A glutamate on a helix sat at the center of the site, met in the starting model by loops from both chains of an antibody Fv. It belonged to the target, a HicB-like antitoxin domain-containing protein from Methanomicrobiales.

Target sequence: MRYTVMIREDEEGGFLASCPDLPGCHSEGDTLEDAISNIKEAILCYLESLKKDNLPIPMPALFETIDIASV

Starting Fv: VH: EVQLVESGGGVVQPGGSLRLSCAASGFTFSLGGMHWVRQAPGKGLEWVSVIRAVEGRTYYADSVKGRFSISRDDSKNSLYLQMNSLRTEDTALYYCAKEDYIKAPGSNDYSWVLDVWGQGTTVTVSS VL: QSVLTQPPSASGTPGQRVTISCSGSSSNIGSRGVNWYQQLPGTAPKLLIYSNNNRPSGVPDRFSGSKSGTSASLAISGLQSEDEADYYCAANVRNKRWVFGGGTKLTVL

Backbone model:
């Protein structure tokens, strides 16, 4: 199963990561590689928490990139 | 029931080495990071180290970096702390603690906690 | 030198309300919130408050927490003699590292 993550640079250095399909699932890291590794761990723990609570596992959404003419 | 039991503490001379163990049960050990936190006699809590579950990344407090090595064996549900080049200021009660990733009621945000701690194992560094 | 600053001591009489402050920064409490731990004499720390103001199961509702900016507060209402303990604030920082306050020794008079 594949989840899409969003990663952005933090203003104070480092990287912030989140998983849009898993509301409230966030992580961070000092480097891009750290942030990717840390959000993967957060996703696994999030899913384990849902299983323990007998809650449904969210299906990954389809993500698309839409080209917007210059405004 | 979640349980963490530390062992391997003792008395060593400065410059010596010691290996601590933490036996874990009652939870999925392979999914969470594990931590060491210490408390010098009469002092507060000091975070020492973490080993992440995924990819086994490790992080250390500056006070121990280069001297301590955290490791885990998921097949044995065990956490370890190898302590080398020990100093008198490393004298403390050493706790292992497990993390959990939990949602607060009424919030969408999940956050990390150190929810279960062992009773600790005592390390004394003296000549 | 604790990254998070707490008063070294606090006191109250049974039935009173006591608060314990914790001062941090934007990189810890400000962006990540605060947890609180109770350490009874001779015991391991026990999680008391998480995510600023939430109680784990088994923690009495006379314990409450709050956060404002980079500062946090633990309040104990209806103070009881068994509340005499050391209290630590804690915050998660980058790469799952933790920082703790220096601790507050609460004395119940």
């Amino acid at each position: 199963m594949r989840y899409t993550v969003m990663i952005r640079e933090d203003e104070e250095g480092g990287f912030l990561a989140s998983c849009p399909d898993l509301p409230g699932c966030h992580s961070e890291g000092d480097t891009l590689e750290d942030a990717i590794s840390n959000i993967k761990e957060a996703i696994l723990c999030y899913l384990e928490s849902l299983k323990k609570d007998n809650l449904p596992i969210p299906m990954p959404a389809l993500f698309e990139t839409i080209d917007i003419a210059s405004v | 029931e979640v349980q963490l039991v530390e062992s391997g503490g003792g008395v060593v001379q400065p410059g010596g080495s010691l290996r601590l163990s933490c036996a874990a049960s009652g939870f999925t050990f392979s999914l969470g990071g594990m931590h060491w936190v210490r408390q010098a006699p009469g002092k507060g809590l000091e975070w020492v180290s973490v080993i992440r579950a995924v990819e086994g990344r490790t992080y250390y407090a500056d006070s121990v970096k280069g001297r301590f090595s955290i490791s885990r064996d998921d097949s044995k549900n065990s956490l370890y702390l190898q302590m080398n080049s020990l100093r008198t200021e490393d004298t403390a009660l050493y706790y292992c603690a497990k993390e959990d990733y939990i949602k607060a009621p009424g919030s969408n945000d999940y956050s990390w906690v150190l929810d279960v701690w062992g009773q600790g194992t005592t390390v004394t560094v003296s000549s | 030198q604790s990254v998070l600053t707490q008063p070294p001591s606090a006191s109250g009489t049974p039935g009173q309300r006591v608060t314990i402050s914790c001062s941090g920064s934007s990189s810890n409490i400000g962006s990540r919130g605060v947890n609180w731990y109770q350490q009874l004499p001779g015991t391991a720390p026990k999680l008391l408050i998480y995510s600023n103001n939430n109680r784990p199961s088994g923690v009495p509702d006379r314990f409450s927490g709050s956060k404002s900016g980079t500062s946090a507060s633990l309040a104990i209402s209806g103070l009881q003699s068994e509340d005499e303990a050391d209290y630590y604030c804690a915050a998660n920082v980058r790469n799952k590292r933790w920082v703790f306050g220096g601790g507050t020794k609460l004395t119940v008079l």

All structures and effects described here were predicted by computer and judged at the modelled interface, with nothing measured. Numbering runs sequentially along each chain rather than by an antibody scheme, and binder residues are labelled heavy or light.

The central glutamate was target E41. On one side lay an acidic stretch of the target that included E28, D30 and D34, and on the other a largely nonpolar patch around A42, C45 and Y46. Each round made substitutions in the best design so far, called the reference, and was compared with it.

## Round 1: heavy L31Q and G32M, light N95V

Together, heavy L31Q, heavy G32M and light N95V were predicted to diminish binding. In CDR-H1, heavy L31 had rested against target E48 and heavy G32 had grazed target E41. In CDR-L3, light N95 had hydrogen-bonded to target D30 and N38, with a backbone bond to target E28.

Valine cannot make side-chain hydrogen bonds, which may have mattered. However, the variant could not be placed reliably on the target, and no single substitution could be blamed. The starting design remained the reference.

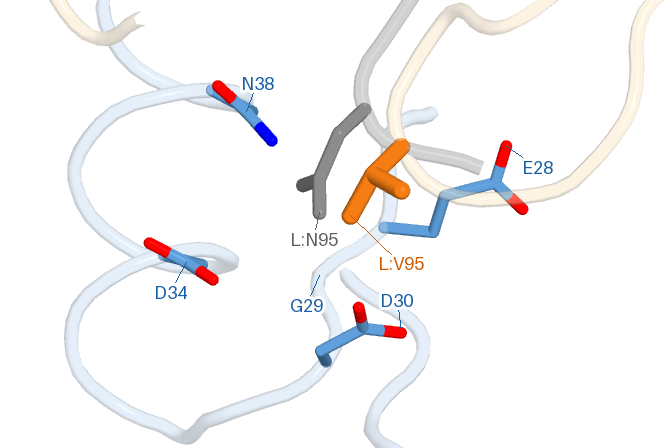
Light N95V is shown with target E28, G29, D30, D34 and N38, the old side chain in gray, the new one in orange and the target in blue. Throughout, dashed lines are the polar contacts of just the one model drawn; the text counts only contacts that most of the models share.

## Round 2: heavy D100S

Heavy D100S left predicted binding essentially unchanged. Neither aspartate nor serine made a lasting target contact from this CDR-H3 position, which probably explains why removing a negative charge did little, even against an acidic site. The substitution was not kept.

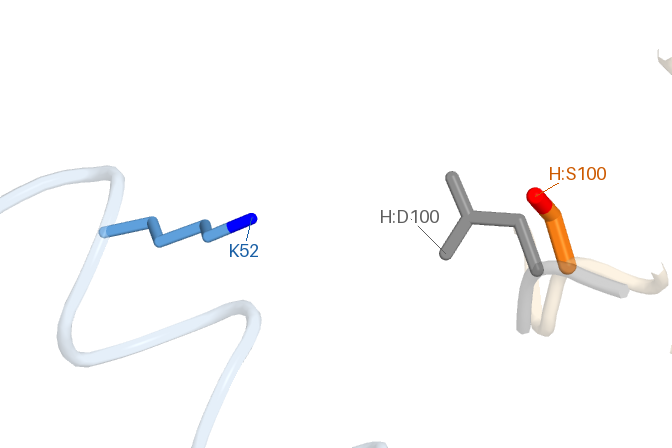
Heavy D100S is shown with target K52.

## Round 3: heavy N108G

Heavy N108G was predicted to boost binding, and the variant became the reference. This CDR-H3 position only brushed target P23 and G24, before and after. The gains appeared elsewhere: heavy D109 settled against target H26, and light N95 added a hydrogen bond to target D34. Glycine allows backbone angles that other residues resist, so it may have let the loop sit more comfortably.

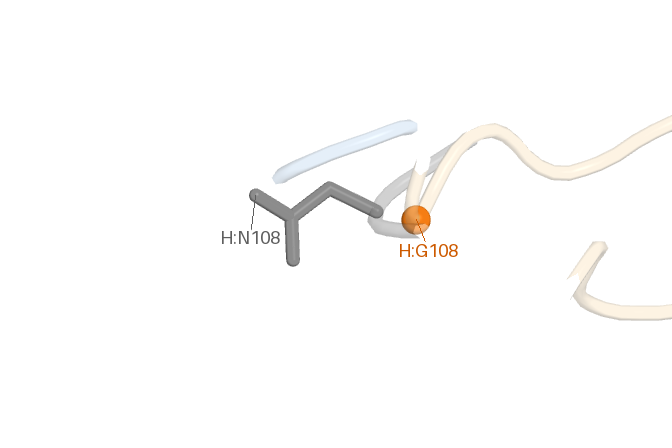
Heavy N108G is shown with no target residue near enough to draw.

## Round 4: heavy G32Y

With heavy G32Y, the design was predicted to bind about as well as the reference. Where glycine had grazed target E41, tyrosine lay against target C45 and hydrogen-bonded to target K52. Meanwhile, light R94 lost its packing against target D30, and light N95 lost its backbone bond to target E28. The gains and losses may have cancelled, and the reference stood.

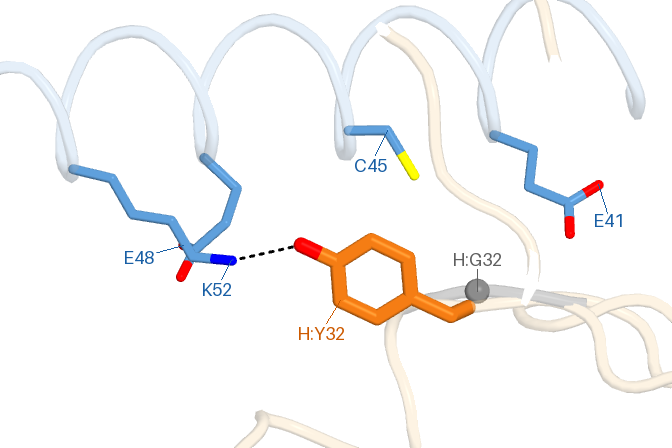
Heavy G32Y is shown with target E41, C45, E48 and K52.

## Round 5: heavy G33H

Heavy G33H was predicted to diminish binding sharply and was discarded. The CDR-H1 glycine had made a backbone hydrogen bond to target E41, whereas histidine merely pressed against that residue. Heavy T28 gained a hydrogen bond to target E48, but heavy V54 left target K40 and heavy Y59 lost its bond to target D34. The ring probably crowded the center of the interface and displaced the neighboring CDR-H2.

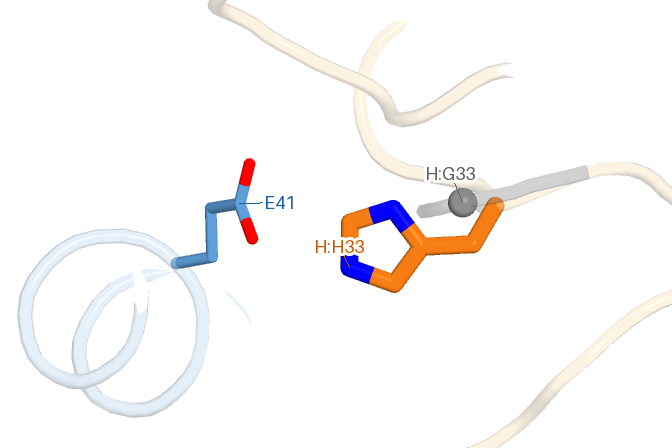
Heavy G33H is shown with target E41.

## Round 6: heavy Y101D

The heavy Y101D variant was predicted to bind far worse. The CDR-H3 tyrosine had covered target A42, C45 and Y46 and hydrogen-bonded to the backbone of target H26. No trustworthy arrangement of the complex emerged with aspartate, so its contacts were unknown. A short, charged side chain was presumably a poor match for this nonpolar surface, and tyrosine stayed.

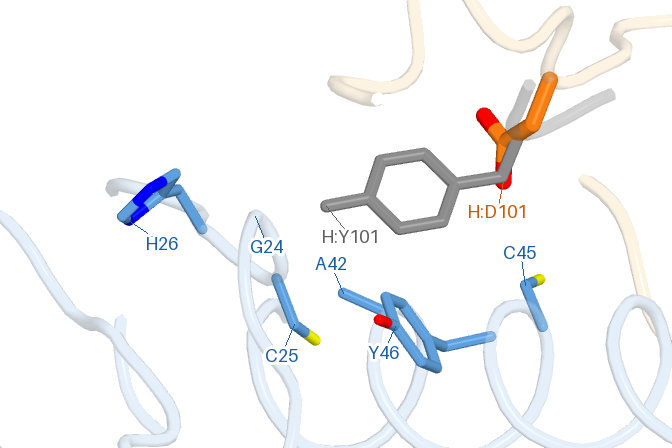
Heavy Y101D is shown with target G24, C25, H26, A42, C45 and Y46.

## Round 7: heavy L31I and G32Y, light N95R

Together, heavy L31I, heavy G32Y and light N95R were predicted to boost binding, and all were carried into the new reference. Heavy I31 kept leucine's contact with target E48 and also reached target L44, while heavy Y32 lay against target C45. Light R95 traded asparagine's hydrogen bonds for a salt bridge to target D30.

Elsewhere, heavy Y101 gained contact with target C25, and heavy E99 moved away from the like charge of target E41, although heavy G33 and Y59 lost their hydrogen bonds. Broader nonpolar contact and better charge pairing were both plausible causes, but this round could not separate them.

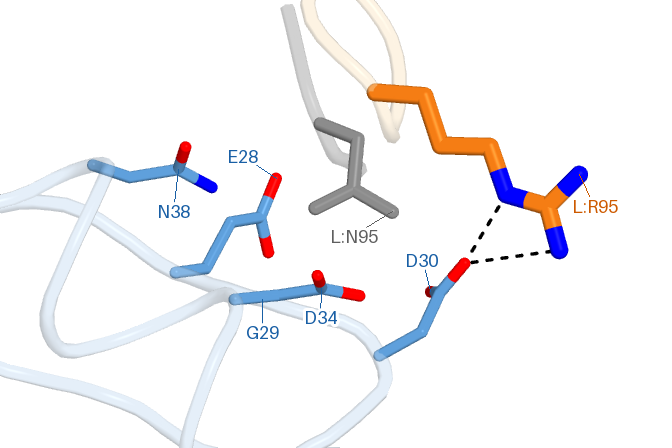
Light N95R is shown with target E28, G29, D30, D34 and N38.

## Round 8: heavy Y59R

Heavy Y59R, in CDR-H2, was predicted to diminish binding and was dropped. Like the tyrosine, arginine only skimmed target D34, forming no salt bridge. Heavy R52 lost its packing against target E41, and heavy E99 again approached that glutamate. Another positive charge in a loop already carrying heavy R52 and R57 may have unsettled it without finding a partner.

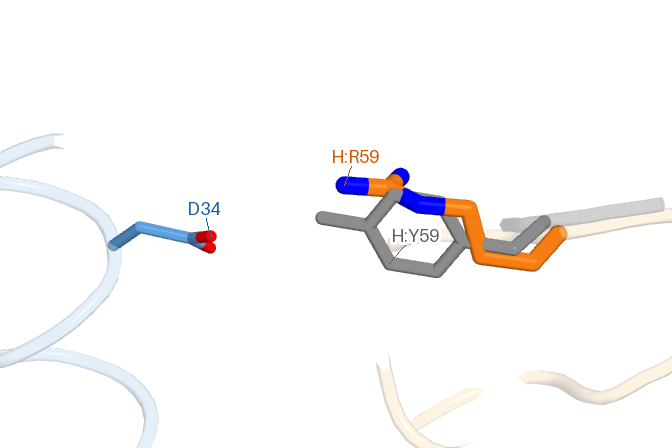
Heavy Y59R is shown with target D34.

## Round 9: heavy Y32G

The reversion heavy Y32G made no appreciable difference to predicted binding. Glycine had only glancing contact with target E41 and C45, and heavy I31 slipped off target L44. As in round 4, the tyrosine seemed to add little, suggesting that the gain in round 7 owed more to heavy I31, light R95 or both. The reference retained heavy Y32.

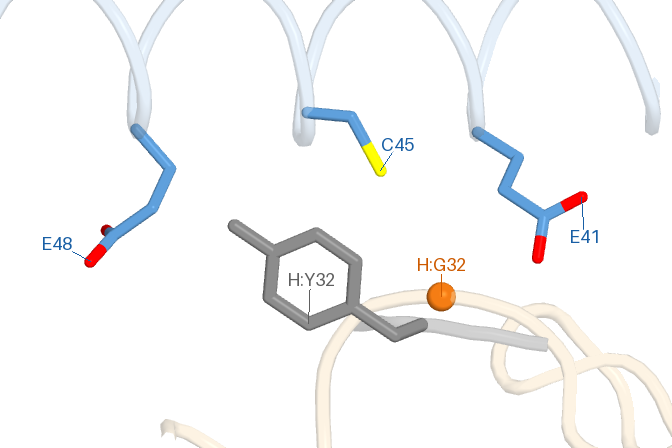
Heavy Y32G is shown with target E41, C45 and E48.

## Round 10: heavy W112V

With heavy W112V, the design was predicted to bind much worse. The CDR-H3 tryptophan had lain across target A42 and C45, whereas valine held no stable contact. Heavy Y101 also lost its contacts with target C25 and Y46 and its bond to the backbone of target H26. The large indole probably both covered the patch and braced that tyrosine, and it was retained.

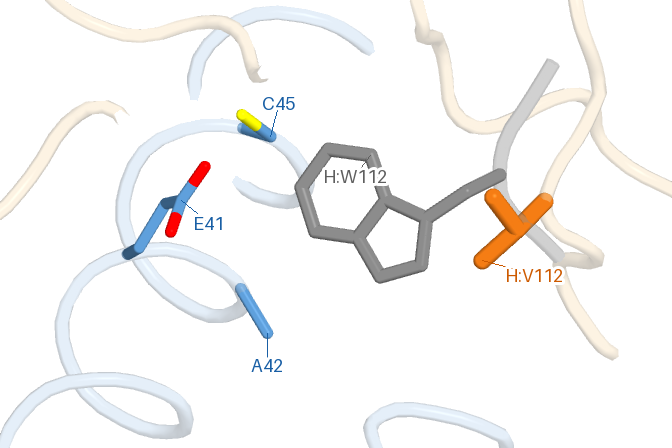
Heavy W112V is shown with target E41, A42 and C45.

## Round 11: heavy Y101L

Heavy Y101L was predicted to leave binding about level. Leucine still covered target A42, C45 and Y46, though it gave up target C25 and the bond to the backbone of target H26. Heavy I31 and R52 also lost some packing. Set beside the aspartate of round 6, this suggested that nonpolar bulk mattered more here than the hydroxyl or the aromatic ring. The reference kept tyrosine.

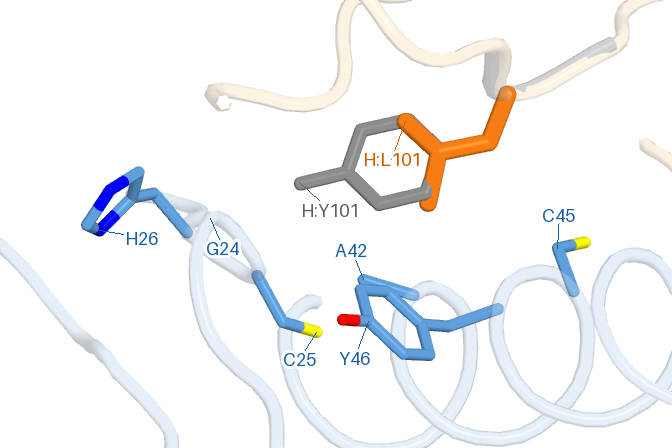
Heavy Y101L is shown with target G24, C25, H26, A42, C45 and Y46.

## Round 12: heavy I31Q

Heavy I31Q was predicted to diminish binding greatly and was rejected. Isoleucine had fitted against target L44 and E48, while glutamine made only faint contact with target C45 and E48. A polar amide was probably a poor replacement for a branched hydrocarbon on this stretch of helix. Glutamine here may also have contributed to the result of round 1.

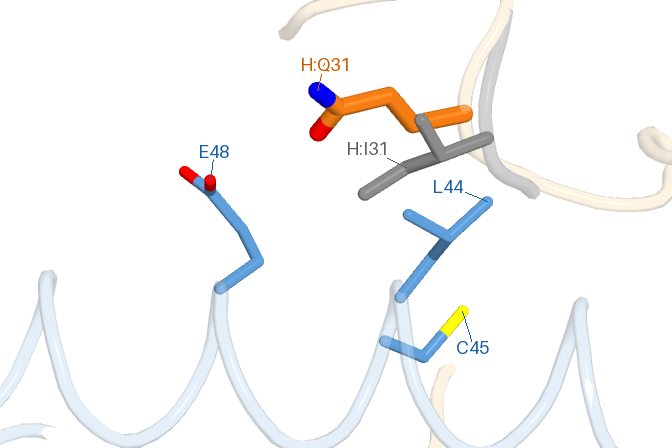
Heavy I31Q is shown with target L44, C45 and E48.

## Round 13: heavy G108Y

The heavy G108Y variant was predicted to bind far worse and was set aside. Tyrosine, like glycine, scarcely reached target P23 and G24. Heavy E99 drew close to target E41, but it had also done so in the neutral rounds 9 and 11. The contacts therefore did not explain the loss, which may have reflected strain or crowding within the loop.

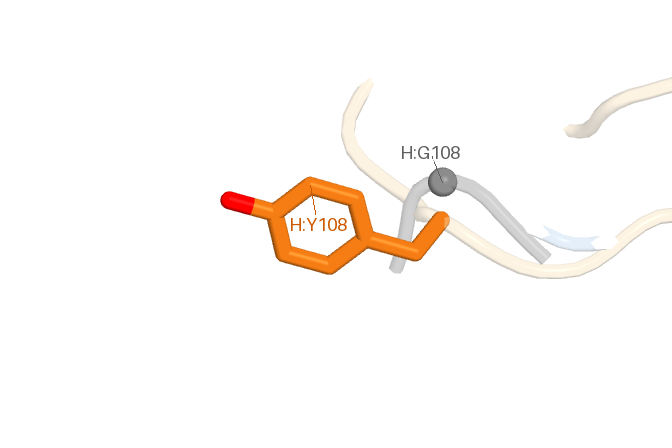
Heavy G108Y is shown with no target residue close enough to include.

## Round 14: heavy G108S

Heavy G108S was predicted to diminish binding, though less severely than tyrosine had. The marginal contact with target P23 and G24 was unchanged and offered no explanation. Glycine, which stayed, had now outperformed asparagine, tyrosine and even small serine, consistent with a loop shape that favors having no side chain.

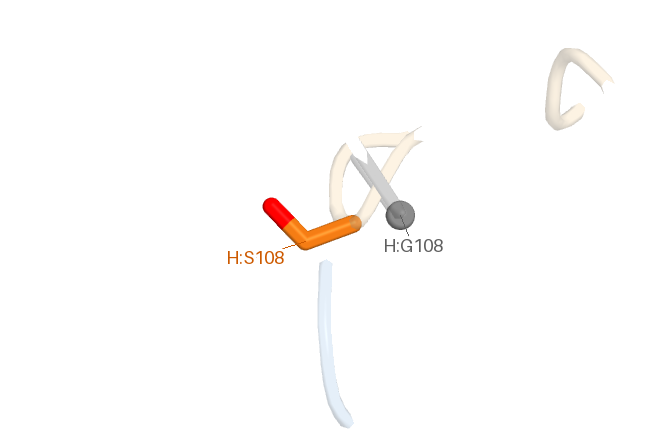
Heavy G108S is shown with no target residue within drawing range.

## Round 15: heavy S111Y

With heavy S111Y, the design was predicted to bind better and became the reference. Neither serine nor tyrosine contacted the target consistently, but heavy D109 gained packing against target H26. Sitting between heavy Y110 and W112, the new ring may have steadied CDR-H3, although the contacts did not establish this.

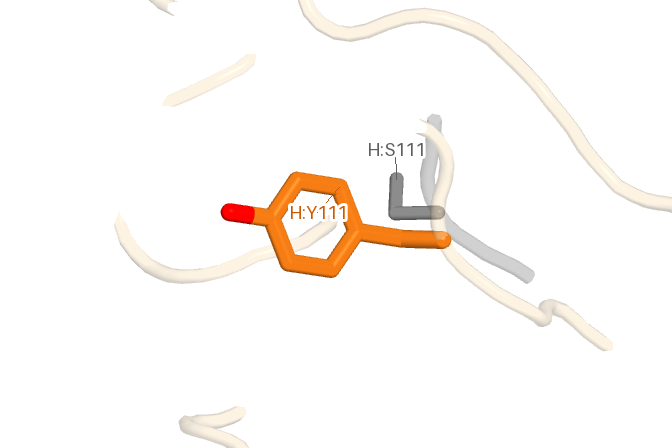
Heavy S111Y is shown with no target residue near enough to appear.

## The resulting design

The best design was that of round 15, which carried heavy L31I, G32Y, N108G and S111Y together with light N95R. It was predicted to bind far better than the start, and its interface was modelled with confidence.

Final Fv: VH: EVQLVESGGGVVQPGGSLRLSCAASGFTFSIYGMHWVRQAPGKGLEWVSVIRAVEGRTYYADSVKGRFSISRDDSKNSLYLQMNSLRTEDTALYYCAKEDYIKAPGSGDYYWVLDVWGQGTTVTVSS VL: QSVLTQPPSASGTPGQRVTISCSGSSSNIGSRGVNWYQQLPGTAPKLLIYSNNNRPSGVPDRFSGSKSGTSASLAISGLQSEDEADYYCAANVRRKRWVFGGGTKLTVL

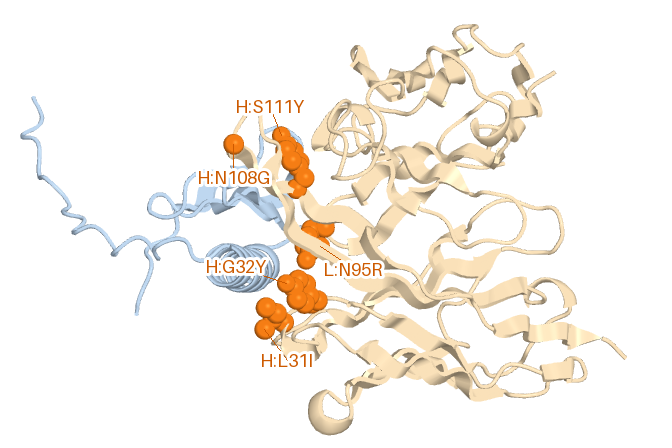
The whole final complex is shown with the target in pale blue, the binder in pale orange and the side chains that differ from the start as orange spheres.

## What the predictions favored

The predictions favored hydrophobic cover for the target's helix. That meant a large ring at heavy 112 over target A42 and C45, tyrosine or leucine at heavy 101 reaching target Y46, and an aliphatic residue such as isoleucine at heavy 31 against target L44 and E48. Heavy 32 accepted either glycine or tyrosine.

Positive side chains met the acidic part of the site. In the final model, heavy R52 paired with target E41, heavy R57 with target D34, light R32 with target E28, and light R94 with target D10 and D30. Light R95 and K96 had exchanged partners, now bridging to target E41 and D30 respectively. None of these pairings was tested alone. Along the target's G24 to H26 segment, heavy D109 and Y110 supplied hydrogen bonds, and their loop did best with glycine at heavy 108 and tyrosine at heavy 111.

The predictions argued against bulk at heavy 33, a side chain at heavy 108, a small residue at heavy 112, an acid at heavy 101 and a polar amide at heavy 31. They also disfavored arginine at heavy 59, where the added positive charge found no salt bridge despite the acidic surface nearby.